Q: What surface of the target, transcription elongation factor 1 homolog, does this antibody Fv cover?

Target: MGQRKSKPKPPPKKKMTGILETQFTCPFCNHEKSCDVKMDRARNTGVISCTVCLEDFQTPIKCQSESVDVYSDWIDAFEAANQ

Starting design: VH: QVQLVESGPALVKPTQTLTLTCSFSGFSLSDSDLIISWIRQPPGKALEWLALIRSYDIKYYSSSLKTRLTISKDTSKSQVVLTMTNMDPVDTATYYCARIEKYREEGSVAFDLWGRGTLVTVSS VL: QPVLTQPPSASGTPGQRVTISCSGSSSFPSDYSASWYQQVPGTAPKLLIYGNSNRPSGVPDRFSGSKSATSASLAISGLQSEDEADYYCAATGTSDGNTIVFGGGTKLTVL

Co-folded model of the target and the binder:
């Protein structure tokens, strides 16, 4: 039985962004629906932060990026740091 | 050696805007983990959280006071500023700034360093 | 109305053990960590306990914290006269929408 970590598949990038924002689980404290995403498209930067443990992450974004893409990047960075 | 000092007016008239400054020394706001929060305490009453500011200009405000509060930071001056509009006598309180420490192994936070506080009286 | 509820007062005699409770919504403290603060009258609060049960450097080991399914607790053993103060619990991410919430405070009297 192989053990491997894989990143979650991003949800569809359109009409579902509001629902996805309320579904994000913080990787540090594991609280559900605890993460806020701020998309600064003028600076091509997304920031995600947990309102419970106050951990955060910043990542570059593109014009078609959605909040779930910022979250996916955070999860990838979290998993890489914990290997 | 690390400390926080609140400064601002001791007396404010009703409807005026209060501006408070938290000056800190022994560390730098350029640290990505630095989180500064404001808390107030009316005389003889409980502590009430107002706002916090953290890395990437992320800000949170008390839900009941959100429309009256603005928090900002100036890393070059090692300062955090709180602005509260439309002051009323019920806003008379000691205002504290405090540092929030992140305890990553715990997944928790706490106010590990407090200023001495500054009393703001709103005249009747 | 406070999200975190503490008894308004507590008392004990020197040498005794006193506990102060902090309770909230059904998700606290089971899902959220508590912190505890001591405020001697006329002074700023001081951190006693973070992460439910951890003491920062400089806090005597007679202060301890714990939680159950329904409440967080601060215990003070070997009670001393200088422990007379107000005590506050706090938590993040409670059900009232505030990022940080304090309890209403407990005034501890040493008899």
């Amino acid at each position: 039985m192989g053990q491997r970590k894989s990143k979650p598949k991003p949800p569809p990038k359109k009409k579902m962004t509001g629902i996805l924002e309320t579904q994000f689980t913080c990787p540090f404290c594991n609280h559900e629906k605890s993460c806020d995403v701020k998309m600064d498209r003028a600076r091509n930067t997304g920031v995600i932060s947990c309102t419970v443990c106050l951990e955060d992450f910043q990542t570059p974004i593109k014009c078609q990026s959605e909040s779930v893409d910022v979250y996916s990047d955070w999860i990838d960075a979290f998993e890489a740091a914990n290997q | 050696q690390v400390q926080l000092v609140e400064s601002g007016p001791a007396l404010v008239k009703p409807t005026q805007t209060l501006t408070l400054t938290c000056s800190f020394s022994g560390f730098s706001l350029s640290d990505s983990d630095l989180i500064i929060s404001w808390i107030r305490q009316p005389p003889g009453k409980a502590l009430e959280w107002l706002a916090l500011i953290r890395s990437y200009d992320i800000k949170y405000y008390s839900s009941s006071l959100k429309t009256r509060l603005t928090i900002s930071k100036d890393t070059s001056k090692s300062q955090v500023v709180l602005t509260m509009t439309n002051m009323d006598p019920v806003d008379t309180a000691t205002y504290y700034c405090a540092r929030i420490e992140k305890y990553r192994e715990e997944g928790s936070v706490a106010f590990d360093l407090w200023g001495r506080g500054t009393l703001v009286t709103v005249s009747s | 109305q406070p999200v975190l509820t503490q008894p308004p007062s507590a008392s004990g005699t020197p040498g005794q053990r006193v506990t102060i409770s902090c309770s909230g919504s059904s998700s606290f403290p089971s899902d959220y960590s508590a912190s505890w603060y001591q405020q001697v009258p006329g002074t700023a609060p001081k951190l006693l306990i973070y992460g439910n049960s951890n003491r920062p450097s400089g806090v005597p080991d007679r202060f301890s914290g714990s939680k159950s399914a329904t409440s967080a607790s601060l215990a003070i053993s070997g009670l001393q006269s200088e422990d007379e103060a107000d005590y506050y619990c706090a938590a993040t991410g409670t059900s009232d929408g505030n990022t940080i919430v304090f309890g209403g405070g407990t005034k501890l009297t040493v008899l």

A: It covers a stretch of strands and the loops beside them. Along the strands, target L54 offers a hydrophobic side chain next to acidic E55 and D56, and the heavy chain meets these with CDR-H2 and CDR-H3. The light chain sits at target loop residues H31 and V52. Numbering is sequential along each chain. All structures and binding outcomes here are computed estimates, and none has been measured.

Q: The first round combines heavy L52P with light G93L. How does it fare?

A: The pair is predicted to destabilize the complex. Originally, heavy L52 only grazes target L54, and light G93 has no consistent contact. The variant cannot be placed reliably on the target. Proline may distort the base of CDR-H2, or leucine may crowd CDR-L3, but the effects cannot be separated.

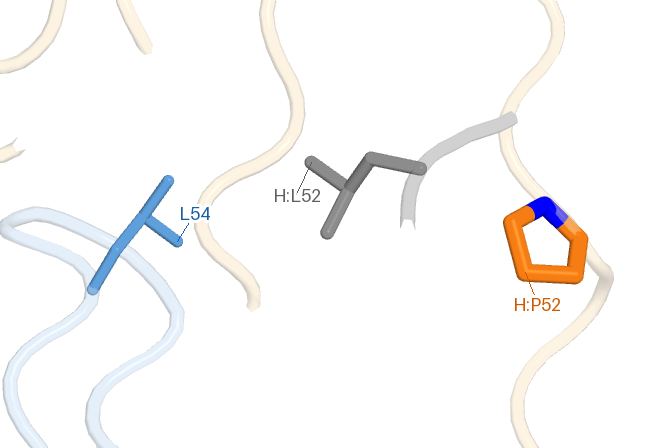
Heavy L52P near target L54, overlaid on the earlier pose, with the old side chain gray, the new one orange and target residues blue. In every panel, a dashed line is a polar contact in that particular model; a bond that most other predictions lack is treated as absent in the text.

Q: What about heavy R54W with light G93A?

A: Predicted binding is about the same. Heavy R54 forms a salt bridge with target D56 and hydrogen bonds to the backbone of target C50, L54 and E55. Tryptophan gives these up but rests against target S49, L54 and D56 and hydrogen bonds to D56, which may compensate. Light A93, like the glycine, finds no lasting contact.

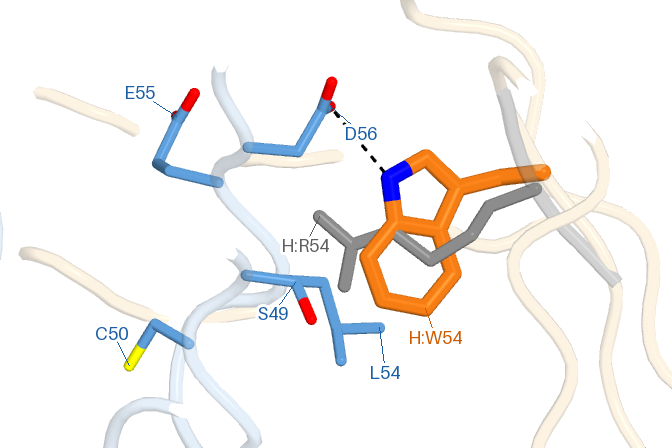
Heavy R54W with target S49, C50, L54, E55 and D56.

Q: And heavy L52W/I58S with light Y32D?

A: That is a far poorer predicted binder, with no dependable pose. Heavy I58 normally lies against target V47, S49 and D56, and light Y32 against target H31 and V52. Shrinking both plausibly removes useful packing, while tryptophan adds bulk at heavy 52. Any of these mutations could be responsible.

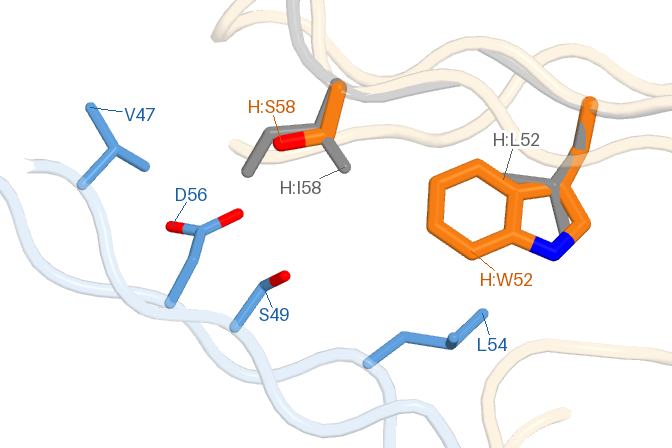
Heavy I58S and L52W, overlaid on the earlier pose, with target V47, S49, L54 and D56.

Q: What happens with heavy Y56N and light T92V?

A: Together they are predicted to destabilize the complex, and its arrangement becomes uncertain. The ring of heavy Y56 covers target V47, D56 and Q58, a span asparagine is unlikely to match. Light T92 touches target V52 and hydrogen bonds to its backbone; valine has a similar shape but no hydroxyl. Either loss could matter.

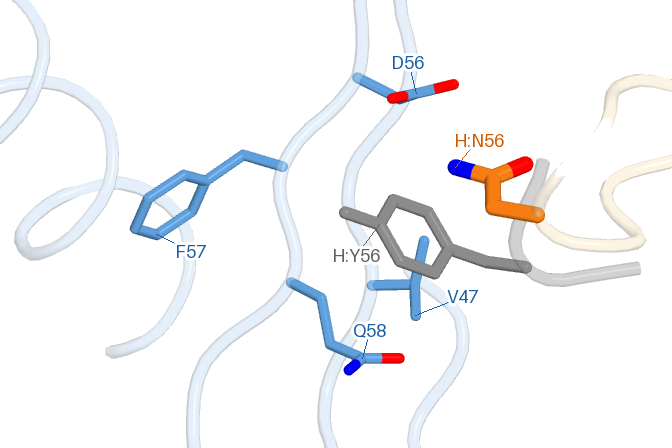
Heavy Y56N, overlaid on the earlier pose, with target V47, D56, F57 and Q58.

Q: How does heavy L52T/Y56D with light D31N compare?

A: It is a poorer predicted binder, again without a trustworthy pose. Aspartate at heavy 56 removes the ring and would bring negative charge near target D56. Light D31 hydrogen bonds to target H31 through its backbone, which asparagine could also do. That makes heavy 56 a reasonable suspect, though neither it nor heavy 52 is changed alone.

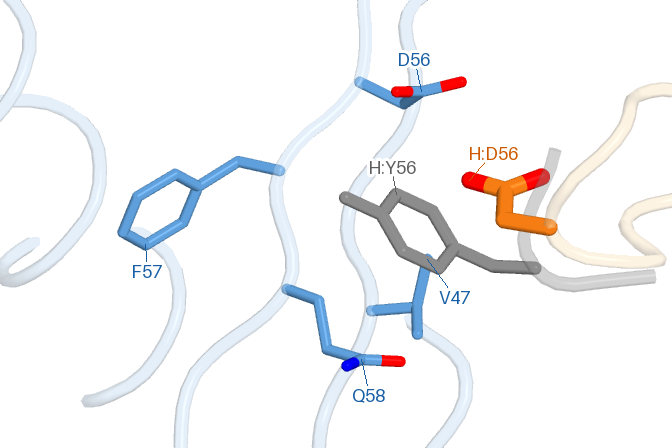
Heavy Y56D, overlaid on the earlier pose, with target V47, D56, F57 and Q58.

Q: What does light G93D do by itself?

A: It is predicted to stabilize the complex, and this becomes the working design. The contacts do not explain why. Neither glycine nor aspartate engages the target consistently here, and the heavy chain even loses some packing, from R54 to target D56 and from I58 to target V47, along with the hydrogen bond from heavy S55 to target D56.

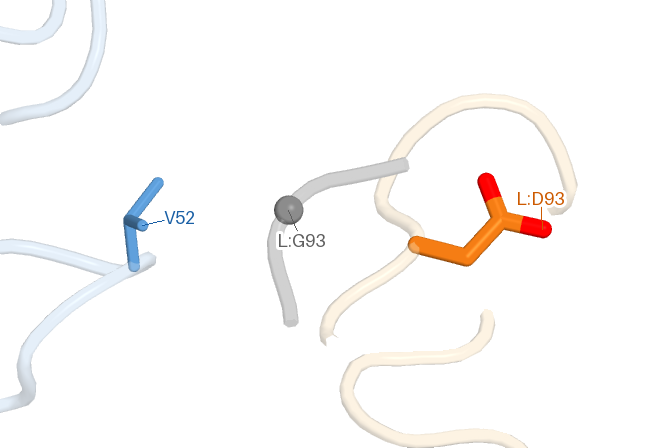
Light G93D beside target V52.

Q: On that working design, what is the effect of heavy R54K?

A: The prediction hardly moves, so arginine stays. Lysine preserves the salt bridge to target D56 and the contacts with target L54, and trades backbone hydrogen bonds at target C50 and E55 for a bond to target S49. Heavy S55 and I58 also recover contacts. It looks like an even exchange between positive side chains.

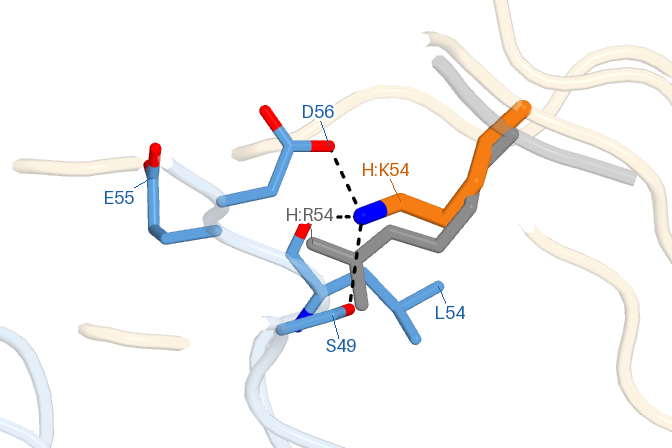
Heavy R54K with target S49, L54, E55 and D56, the old binder overlaid on the new pose.

Q: And heavy R54T with light D31S?

A: These leave predicted stability roughly unchanged. Threonine replaces arginine's salt bridge and backbone bonds with a hydrogen bond to target D56, while light 31 only brushes target H31 either way. Heavy K102 loses its packing against target L54, but heavy L52 gains some there, and heavy Y56 adds contacts with target D56 and F57. Neighbors may be making up for the shorter side chain.

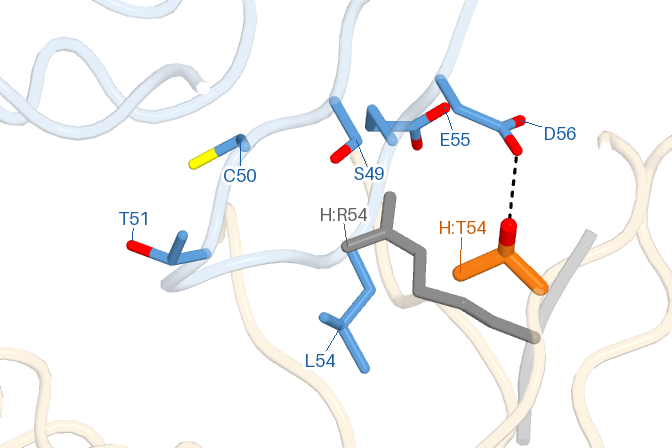
Heavy R54T with target S49, C50, T51, L54, E55 and D56.

Q: What comes of heavy S55R?

A: The result is a poorer predicted binder. Serine scarcely reaches target D56, whereas arginine forms a salt bridge with it. Heavy Y56 also gains a backbone hydrogen bond to target K38, and light N98 meets target T51. These gains do not account for the outcome. One possibility is that the new arginine competes with heavy R54 for the same aspartate.

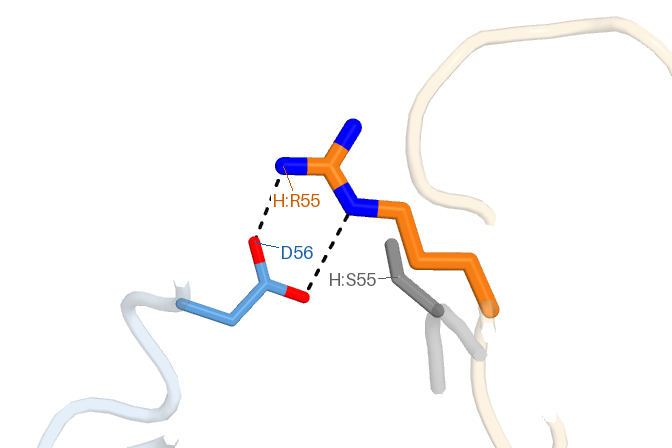
Heavy S55R beside target D56.

Q: The next round is heavy R54K/S55R with light T99I. What is the outcome?

A: This combination is predicted to stabilize the complex and becomes the working design. Heavy K54 and R55 both lie against target D56 and form salt bridges with it, and K54 keeps the backbone hydrogen bond to target L54. Light I99 packs against target T51, which threonine hardly reached, while heavy R104 loses contact with target F28. Neither heavy mutation helps alone, so the benefit may come from their pairing, from the isoleucine, or from both.

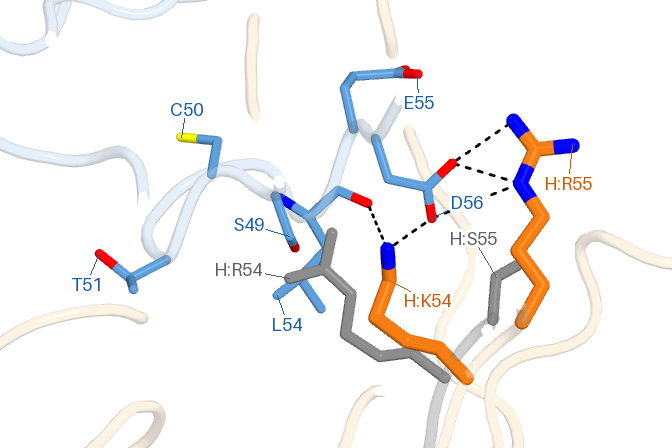
Heavy R54K and S55R with target S49, C50, T51, L54, E55 and D56.

Q: How does heavy D57T turn out?

A: It is predicted to destabilize the complex severely, leaving no reliable pose. Heavy D57 makes only glancing contact with target K38, so direct contacts say little. The aspartate might support the CDR-H2 turn or attract that lysine from a distance.

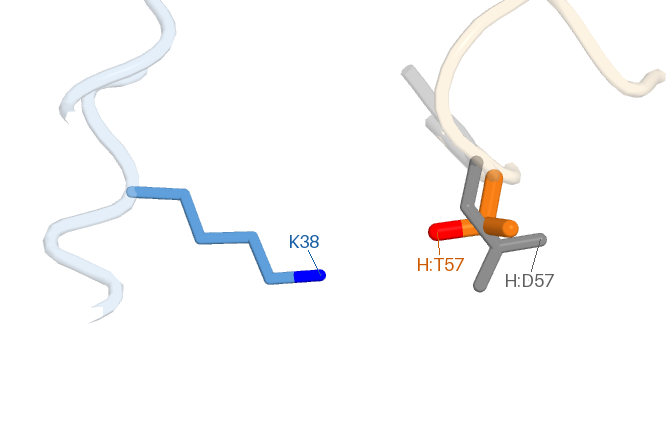
Heavy D57T, overlaid on the earlier pose, near target K38.

Q: What about light D93E?

A: Glutamate gives a much poorer predicted binder whose placement is uncertain. In the current working design, light D93 nestles against target V52. The mutation keeps the charge and adds a methylene group, which suggests that length and shape matter here and that negative charge is not enough.

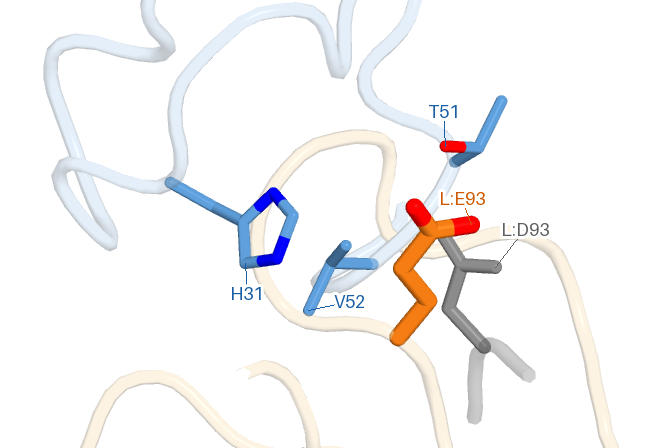
Light D93E, overlaid on the earlier pose, with target H31, T51 and V52.

Q: And heavy K54S?

A: There is no clear change in predicted binding, and lysine is retained. Serine gives up the salt bridge to target D56 and the contacts with target L54, while heavy R104 regains target F28. With heavy R55 still available to pair with target D56, the charge at heavy 54 appears dispensable.

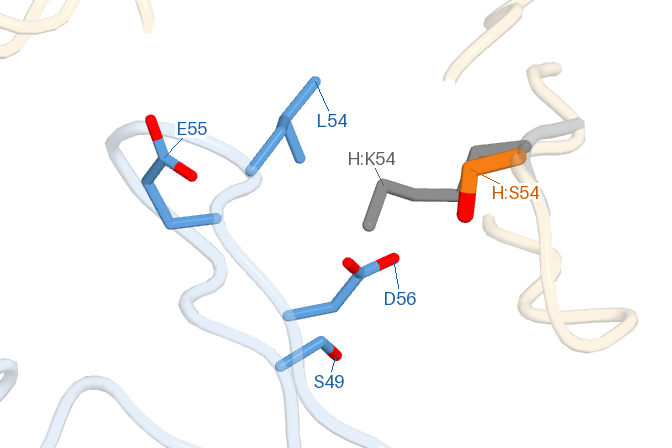
Heavy K54S with target S49, L54, E55 and D56.

Q: What does heavy K54R do in this setting?

A: It is predicted to destabilize the complex. Arginine makes the same kinds of contact with target L54 and D56 as lysine, and heavy R104 picks up target F28, so the contacts offer no explanation. As with heavy S55R alone, however, arginines now occupy both heavy 54 and 55. Their bulky charged ends may be hard to fit side by side.

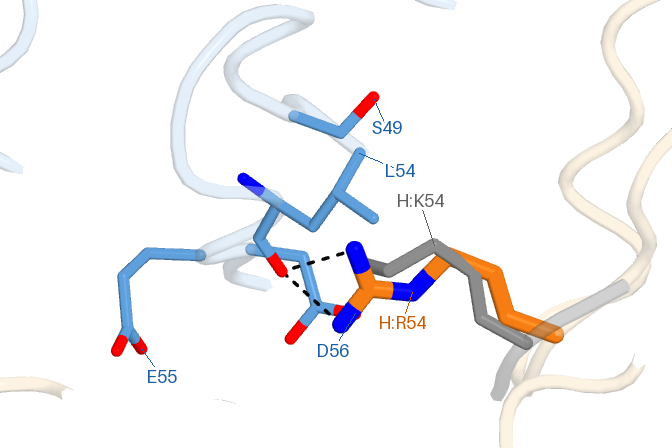
Heavy K54R with target S49, L54, E55 and D56.

Q: How about heavy V109E with light D93F?

A: The variant is a far poorer predicted binder, with no well-defined pose. Heavy V109 sits against target C53 and L54, so glutamate would put a charge on a nonpolar patch near acidic target E55. Phenylalanine would put a large ring where light D93 meets target V52. Both are plausible causes.

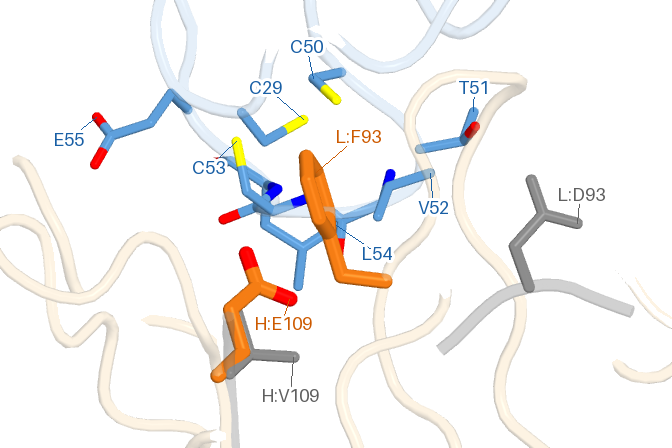
Light D93F and heavy V109E, overlaid on the earlier pose, with target C29 and C50 through E55.

Q: What follows from heavy G107S with light Y32R?

A: They make a better predicted binder, and both enter the working design. Heavy G107 only skims target C29 and C53, whereas serine hydrogen bonds to the backbone of target F28 and packs against C29. Light R32 keeps the tyrosine's contact with target V52 but loses target H31. The serine may anchor CDR-H3 to the target loop, though the arginine could contribute too.

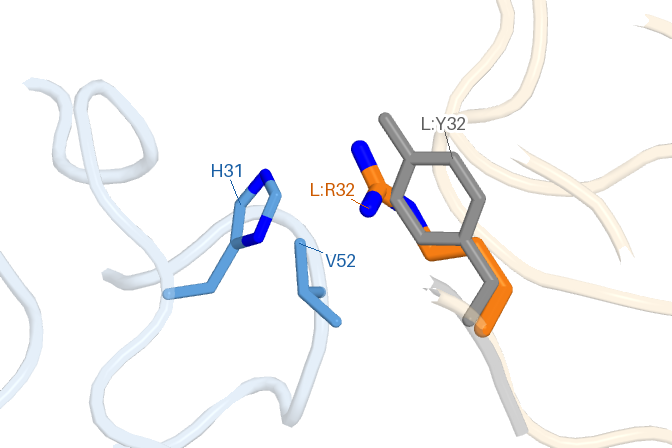
Light Y32R with target H31 and V52.

Q: And heavy R55I?

A: Isoleucine is predicted to destabilize the complex, so arginine stays. The salt bridge and packing with target D56 dwindle to a faint touch, and heavy R104 loses its salt bridge to target E55. A branched hydrocarbon seems a poor partner for this acidic surface.

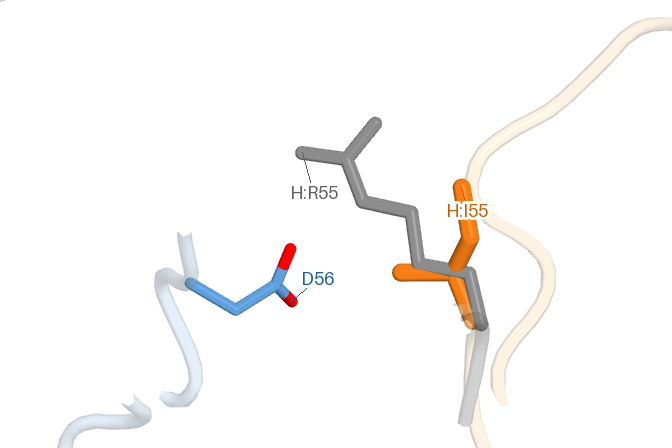
Heavy R55I beside target D56.

Q: Which design comes out best overall?

A: The one carrying heavy R54K/S55R/G107S and light Y32R/G93D/T99I. It is a far better predicted binder than the starting design, and its interface is modelled with confidence.

Final design: VH: QVQLVESGPALVKPTQTLTLTCSFSGFSLSDSDLIISWIRQPPGKALEWLALIKRYDIKYYSSSLKTRLTISKDTSKSQVVLTMTNMDPVDTATYYCARIEKYREESSVAFDLWGRGTLVTVSS VL: QPVLTQPPSASGTPGQRVTISCSGSSSFPSDRSASWYQQVPGTAPKLLIYGNSNRPSGVPDRFSGSKSATSASLAISGLQSEDEADYYCAATDTSDGNIIVFGGGTKLTVL

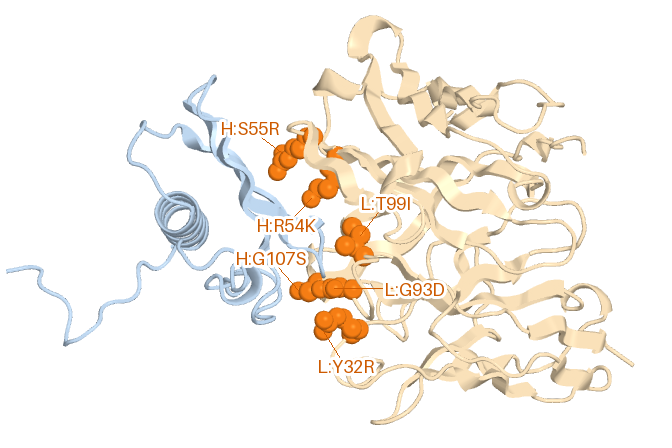
The whole final complex, with the target pale blue, the binder pale orange and side chains that differ from the start as orange spheres.

Q: What does this target want from a binder?

A: The predictions favor nonpolar packing around target L54, flanked by positive charge. Heavy I35, I100 and V109 supply the packing, heavy K102 and R104 pair with target E55, and heavy K54 and R55 pair with target D56. Heavy 54 accepts varied side chains, including serine when heavy 55 is arginine. Further along the strands, the favored design keeps aromatic heavy Y56 over target V47, F57 and Q58, heavy I58 against target S49, and heavy Y60 hydrogen bonded to target D36 and S49.

At the loops, the predictions favor a short aspartate at light 93, which ends up touching target V52 and hydrogen bonding to target T51. Light R32, T92 and I99 share that patch, and small, polar heavy S107 reaches the backbone of target F28. None of those four is tested alone.

The predictions argue against arginine at both heavy 54 and 55, isoleucine at heavy 55, threonine at heavy 57 and glutamate at light 93. Replacing heavy L52, shrinking heavy Y56 or I58, and charging heavy V109 also look unfavorable, though that evidence comes only from combined mutations.